# Side-chain changes in a minibinder against cytochrome b-c1 complex subunit 6

The target is subunit 6 of the arthropod cytochrome b-c1 complex, a component of the mitochondrial respiratory chain. Its binding site is almost entirely helical and mixes hydrophobic patches with charged side chains, many of them acidic.

Target sequence: MSESNNVVAENEEPQQEEEEQELVDPLESLKENCGNSKECIEYKERLAQCNDRVNSRSKTTETCQEELSDYLHCIDHCVAPKILKYLK

Starting minibinder, 73 residues: SRKRLLAFIILKSFMEDLLELKKAGASKAAIQKWFDGFLEAHHKESPKLVEYMHEFIEEDPEIRAMYEEAFIN

Here is the predicted structure of the unmutated complex.
Amino acid sequence: MSESNNVVAENEEPQQEEEEQELVDPLESLKENCGNSKECIEYKERLAQCNDRVNSRSKTTETCQEELSDYLHCIDHCVAPKILKYLK
Amino acid sequence: SRKRLLAFIILKSFMEDLLELKKAGASKAAIQKWFDGFLEAHHKESPKLVEYMHEFIEEDPEIRAMYEEAFIN
């Protein structure tokens, strides 16, 4: 018997993999839609502007971590209330 | 249950993204802030979902390895 770790998603149970795929695809689509939504697009633009500024400077201690955190926070708050409907 | 499965899928997707940010140079403070915000956003909608997420962090070998890489190693 192979001593491989228990990797659930490898090639074992087709039913479990089908249920996971039914939820993975909507999640990825929702994250993309939320990231481009009216609520989050301004955060996306602020992050892009920060990246342009930081990348244009060779000597800076500035990072865009706060802008990135704000954008990701916006996405999470958009996704969380919308993903639960896929439980039906 | 499908809620437990959903918790796993959401958490795994988040952990994959978090590790990408760490590889790109995000600080531990920034990663921690994002993780806290992620849990808060989902807790507002379903405390039970977040409860499942905590169980996976402690008990699921795949999630546990990702967590340790992000926060401990």

In the starting design, binder helix 1 lies against target residues from E19 to K31 and against I83 and L87, reaching target L68 at its far end. Binder helix 2 follows the target from L72 to P81. All complexes are modeled, and every binding outcome is a prediction drawn from them, not a measurement. Each round alters the current lead, the best design up to that point, and is judged against it.

## Contacts along helices 1 and 2

Round 1 makes the change F38Y in binder helix 2, where the phenylalanine rests against target D76. In the model, F38Y appears detrimental to binding, and the starting design remains the current lead. The tyrosine still rests on D76, but binder L6 loses target L23 and binder I10 loses target I83. The added hydroxyl may be poorly accommodated, shifting the binder enough to loosen helix 1.

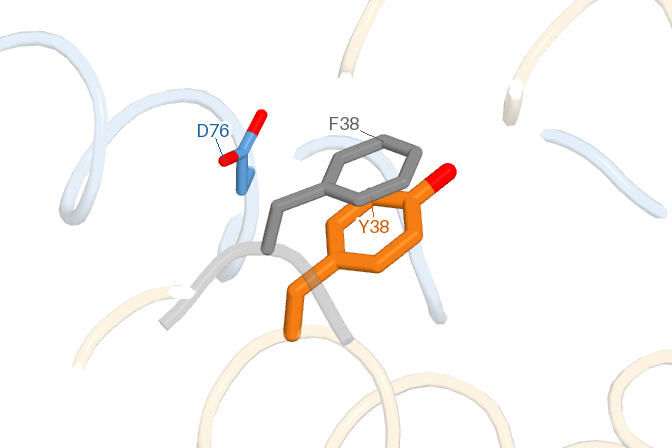
F38Y beside target D76, with the old side chain in gray, the new one in orange and the target in blue. These views use one predicted model apiece and draw its polar contacts as dashes; the description keeps to bonds found in a majority of the models.

Round 2 tests L5D in helix 1, where the leucine lies against target E19, E20 and L23. The L5D variant probably binds as strongly as the current lead, by prediction, and is not kept. The aspartate has no lasting contact with the target, and binder L6 loses target L23. Meanwhile, binder R2 gains target L87 and binder S13 forms a hydrogen bond to target E28, which may offset the losses.

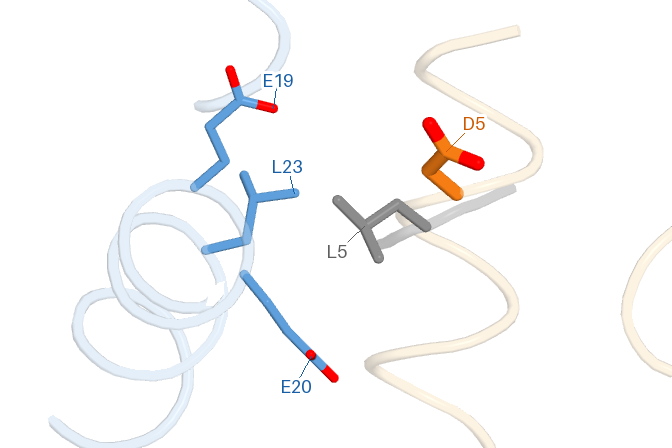
L5D with target E19, E20 and L23.

Round 3 combines I10S and A41L. Binder I10 sits against target L27 and I83, and binder A41 against target D76 and H77. Against the target, this form is predicted to perform far worse than the current lead, and it is dropped. The binder cannot be placed reliably, so its new contacts are unknown. Serine may strip a hydrophobic anchor from helix 1, or leucine may crowd a spot suited to alanine, but the two effects cannot be separated.

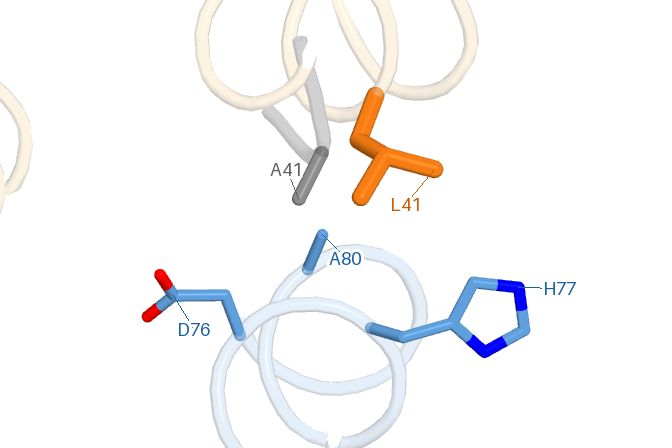
A41L with target D76, H77 and A80.

Round 4 pairs K3L with F14K, both in helix 1. Binder K3 touches target L87, whereas binder F14 has no consistent partner on the target. The pair is evaluated for its effect on binding, and the computed call is favorable, so both changes enter the current lead. Binder L3 keeps the L87 contact, and binder K14 forms a salt bridge with target D76. Binder D17 and L21 gain target L72 and L21 also gains target S69, while binder W34 loses its hydrogen bond to D76. Leucine plausibly suits a hydrophobic neighbor and lysine an acidic one, though neither change can be credited alone.

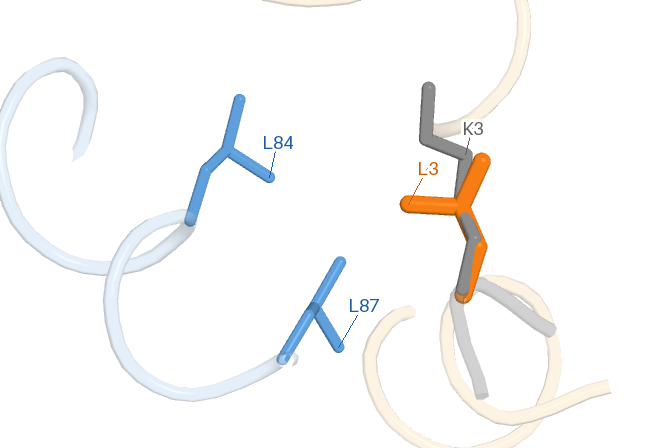
K3L with target L84 and L87.

Round 5 introduces I9W in helix 1, where the isoleucine contacts target E20, L23 and V24. The I9W variant, set against the current lead, is predicted to be an equivalent binder and is not adopted. Tryptophan keeps E20 and V24 but not L23. The position seems to have room for a large ring without rewarding it.

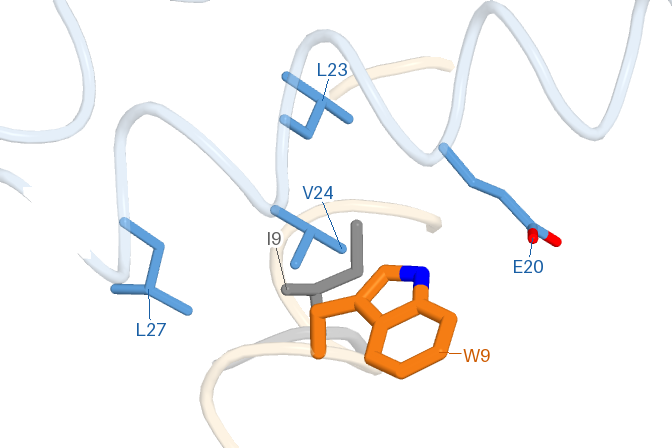
I9W with target E20, L23, V24 and L27.

Round 6 joins G25L, in the loop after helix 1, with F38K. Binder G25 only grazes target Q65, and binder F38 rests on target D76. Together the changes appear severely detrimental to modeled binding and are discarded. Binder L25 still only grazes Q65, while binder K38 lies against D76 and forms a salt bridge with it. These contacts do not explain so large a decline. The loop may need the backbone freedom of glycine, or the phenyl ring may support the binder's own fold.

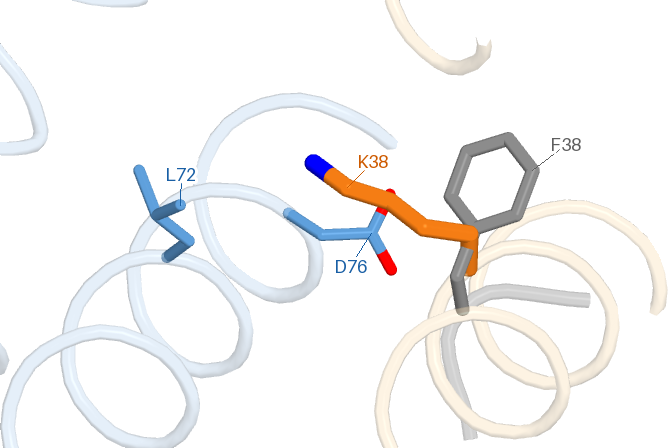
F38K with target L72 and D76.

## The start of helix 1 and the middle of helix 2

Round 7 tests L3Y, replacing the leucine that touches target L87. According to the prediction, the L3Y variant probably binds more strongly, and it becomes the current lead. Tyrosine retains L87. Farther away, binder W34 gains target L68 and a hydrogen bond to target S69, and binder A41 gains target D76. Binder D17 and L21 give up the contacts they acquired in round 4. The longer uncharged side chain may cover L87 more fully and slightly reseat the binder.

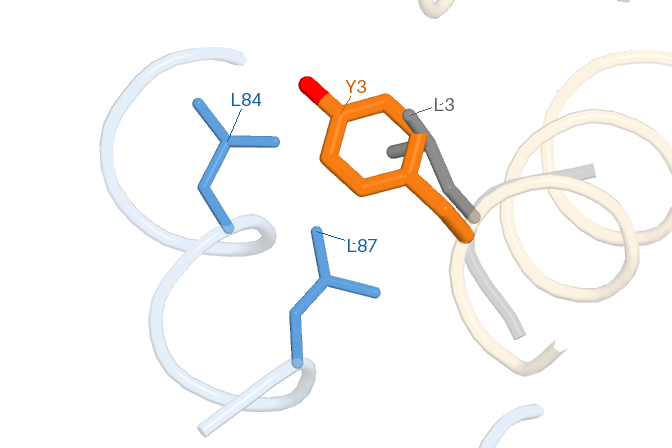
L3Y with target L84 and L87.

Round 8 combines F38L with L49V in helix 3. Binder F38 lies on target D76, and binder L49 just brushes target L84. Against the target, this form is expected to perform worse than the current lead, and it is set aside. Both new residues keep those contacts, and binder D17 and L21 recover theirs around target L72. However, binder L6 and I10 lose target L23 and I83, respectively, and D17 loses its salt bridge to target K31. The same L6 and I10 losses accompany F38Y, suggesting that phenylalanine helps position helix 1, although L49V may also contribute.

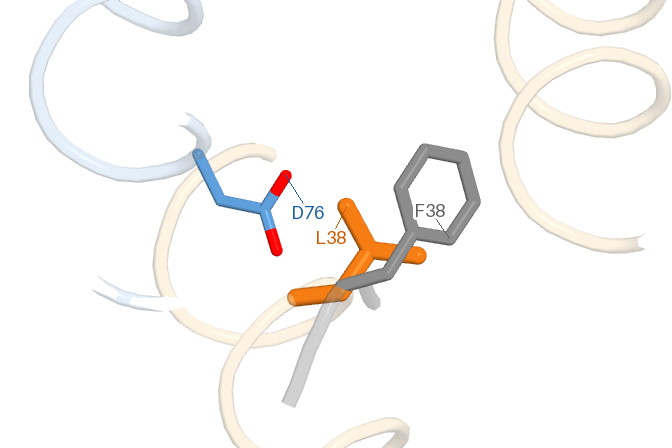
F38L with target D76.

Round 9 makes the change R2F. The arginine forms salt bridges with target E19 and E22 and a hydrogen bond to the backbone of target Y86. The computed call on binding is unfavorable, so arginine stays. Phenylalanine lies against target L87 instead, binder Y3 moves from L87 to target L84, and binder L21 gains contacts while binder W34 loses some. The likely cost is the loss of polar interactions that a phenyl ring cannot make with this acidic stretch.

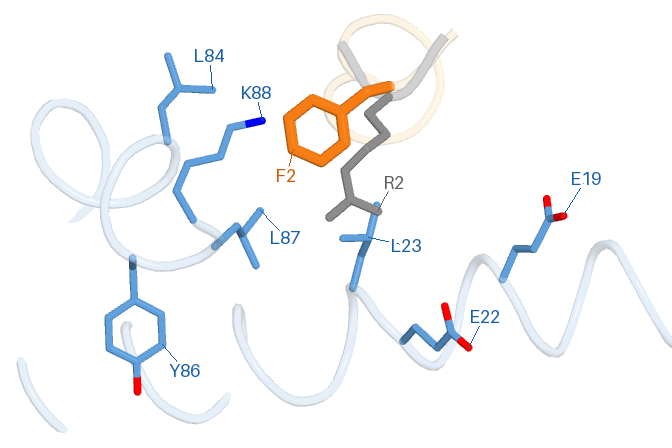
R2F with target residues including E19, E22, Y86 and L87.

Round 10 tests W34N in helix 2. The tryptophan spans target Q65, L68, S69 and L72 and makes a hydrogen bond to S69. The W34N variant, set against the current lead, is predicted to be a stronger binder and takes its place. Asparagine makes hydrogen bonds to both the backbone and the side chain of S69. Binder K14 now also lies against target D76, a contact that binder A41 loses. Binder D17 regains target L72 but comes close to the like charge of D76. A compact polar residue may match the serine better and let helix 1 settle closer, outweighing that repulsion.

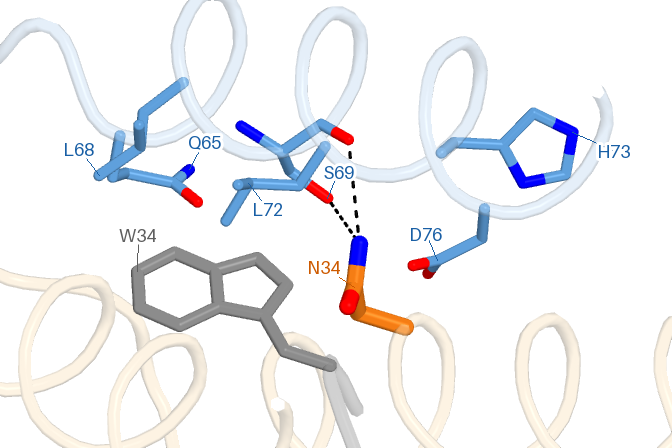
W34N with target Q65, L68, S69, L72, H73 and D76.

## The middle of helix 1 and the end of helix 2

Round 11 pairs I10L with E16K. Binder I10 contacts target L27 and I83, while binder E16 makes no sustained contact. The pair appears inconsequential for predicted binding and is not carried forward. Leucine keeps both hydrophobic partners, and the lysine finds none. Position 10 seems to accept a similar aliphatic residue, and the charge reversal probably lies too far from the target to matter.

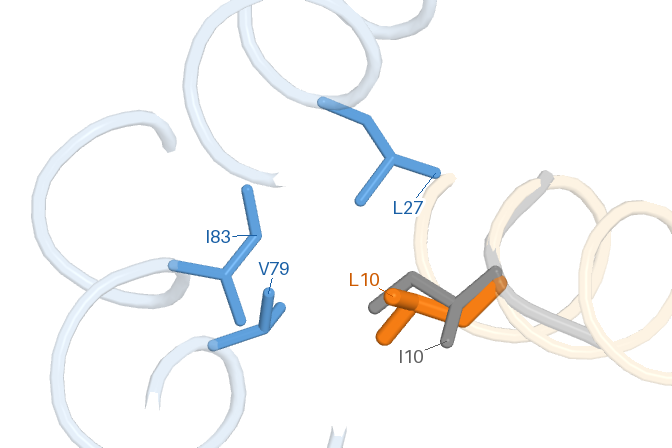
I10L with target L27, V79 and I83.

Round 12 introduces I9L at the isoleucine that meets target E20, L23 and V24. In the model, the I9L variant probably binds as strongly as the current lead, which stands. Leucine retains L23 and V24 and gives up E20, suggesting that contact with this glutamate contributes little.

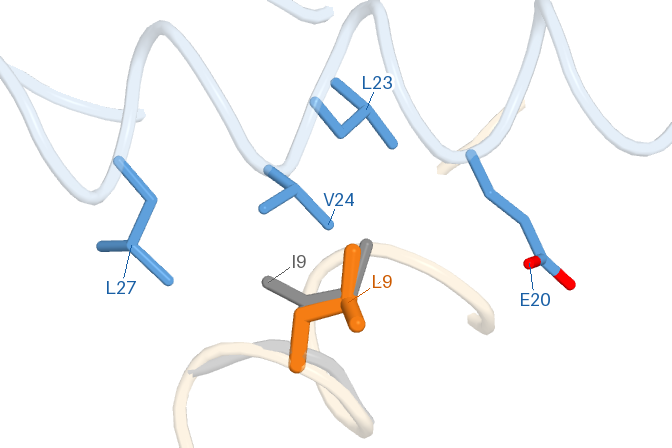
I9L with target E20, L23, V24 and L27.

Round 13 makes the change E45K at the end of helix 2, where the glutamate lies over target A80 and P81. Against the target, the E45K form is predicted to perform on a par with the current lead and is not kept. Lysine touches only P81. Neither residue forms a salt bridge here, which may be why the sign of the charge matters little even on an acidic target.

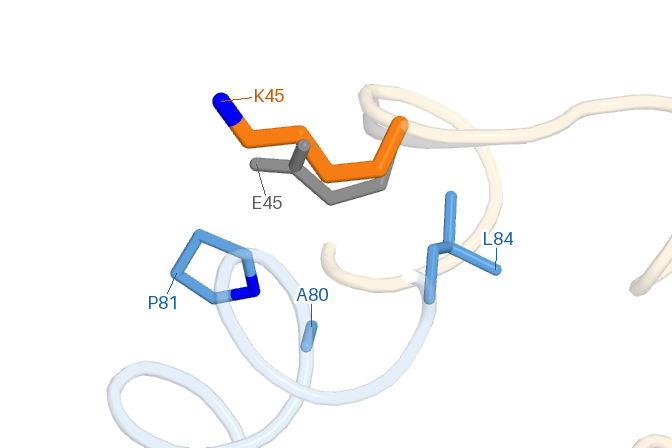
E45K with target A80, P81 and L84.

Round 14 combines I9Y with S46Y, in the loop after helix 2. Binder I9 contacts target E20, L23 and V24, and binder S46 scarcely reaches target L84. The pair is evaluated for binding, and the predicted call is neutral, leaving the current lead unchanged. Binder Y9 keeps the isoleucine's partners, and binder Y46 settles against L84. Binder Y3 shifts from target L87 to L84, and binder R2 loses its bonds to target E22 and Y86. The added packing and the lost polar contacts may roughly cancel.

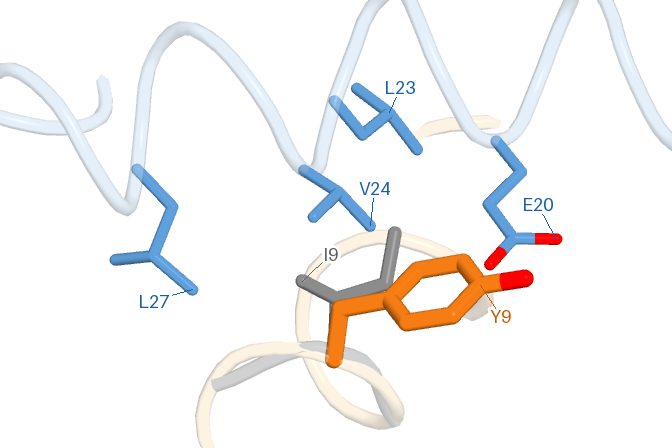
I9Y with target E20, L23, V24 and L27.

Round 15 tests H42Y in helix 2, where the histidine sits against target A80. Set against the current lead, the H42Y variant is modeled as an equivalent binder and is not adopted. Tyrosine keeps A80, and binder L49 gains target L84. Either ring seems sufficient to cover the small alanine side chain.

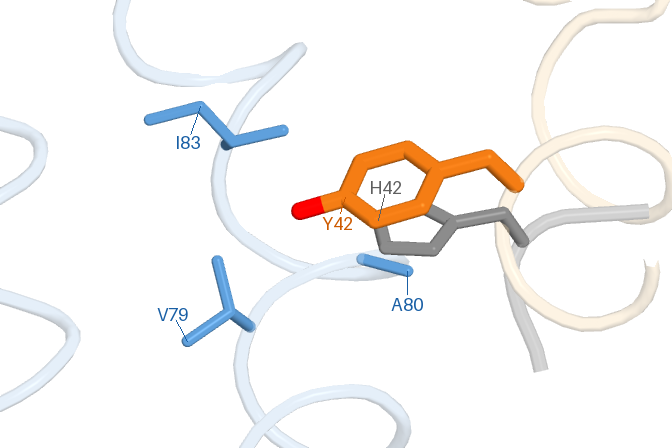
H42Y with target V79, A80 and I83.

Round 16 pairs Y3M with H42F, at binder residues that touch target L87 and A80, respectively. The changes appear inconsequential for computed binding, and neither is kept. Methionine retains L87 and phenylalanine retains A80. Unless the two changes offset each other, position 3 seems to need reach and nonpolar surface more than an aromatic ring.

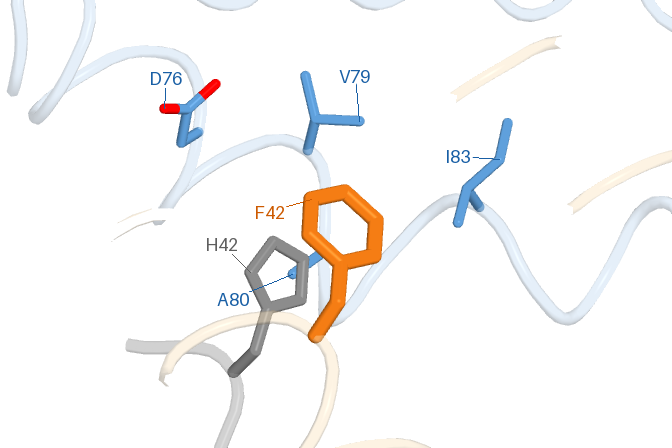
H42F with target D76, V79, A80 and I83.

## The interface as a whole

The best design is the lead from round 10, which differs from the start by K3Y, F14K and W34N. It is predicted to bind far better than the starting design, and its interface is modeled with confidence.

Final sequence: SRYRLLAFIILKSKMEDLLELKKAGASKAAIQKNFDGFLEAHHKESPKLVEYMHEFIEEDPEIRAMYEEAFIN

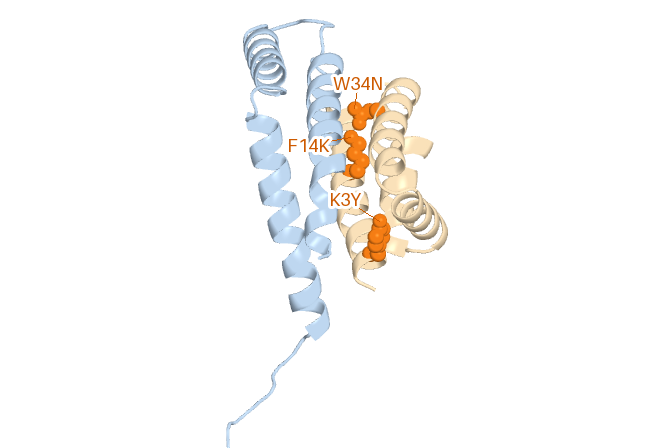
The whole final complex, with the target in pale blue, the binder in pale orange and the side chains that differ from the start as orange spheres.

The predictions favor a helix 1 that combines hydrophobic packing with well-placed charges. Binder L6 and an aliphatic residue at position 10 cover the patch formed by target L23, L27, I83 and L87, helped by a long uncharged residue at position 3, such as tyrosine or possibly methionine. Arginine at binder position 2 engages target E22 and the Y86 backbone, and binder S13 and D17 meet target K31. Lysine at binder position 14 pairs with target D76, although its benefit is seen only together with K3L.

On helix 2, the predictions favor asparagine over tryptophan at position 34, facing target S69, and phenylalanine at position 38. Binder positions 5, 9, 16, 42, 45 and 46 tolerate the substitutions tried, with no predicted gain. The models argue against trading binder R2 for a hydrophobic ring and against replacing binder F38, even with a residue that adds a salt bridge. On the evidence of paired changes only, they also advise caution with a small polar residue at binder position 10 and with added bulk at positions 25 and 41.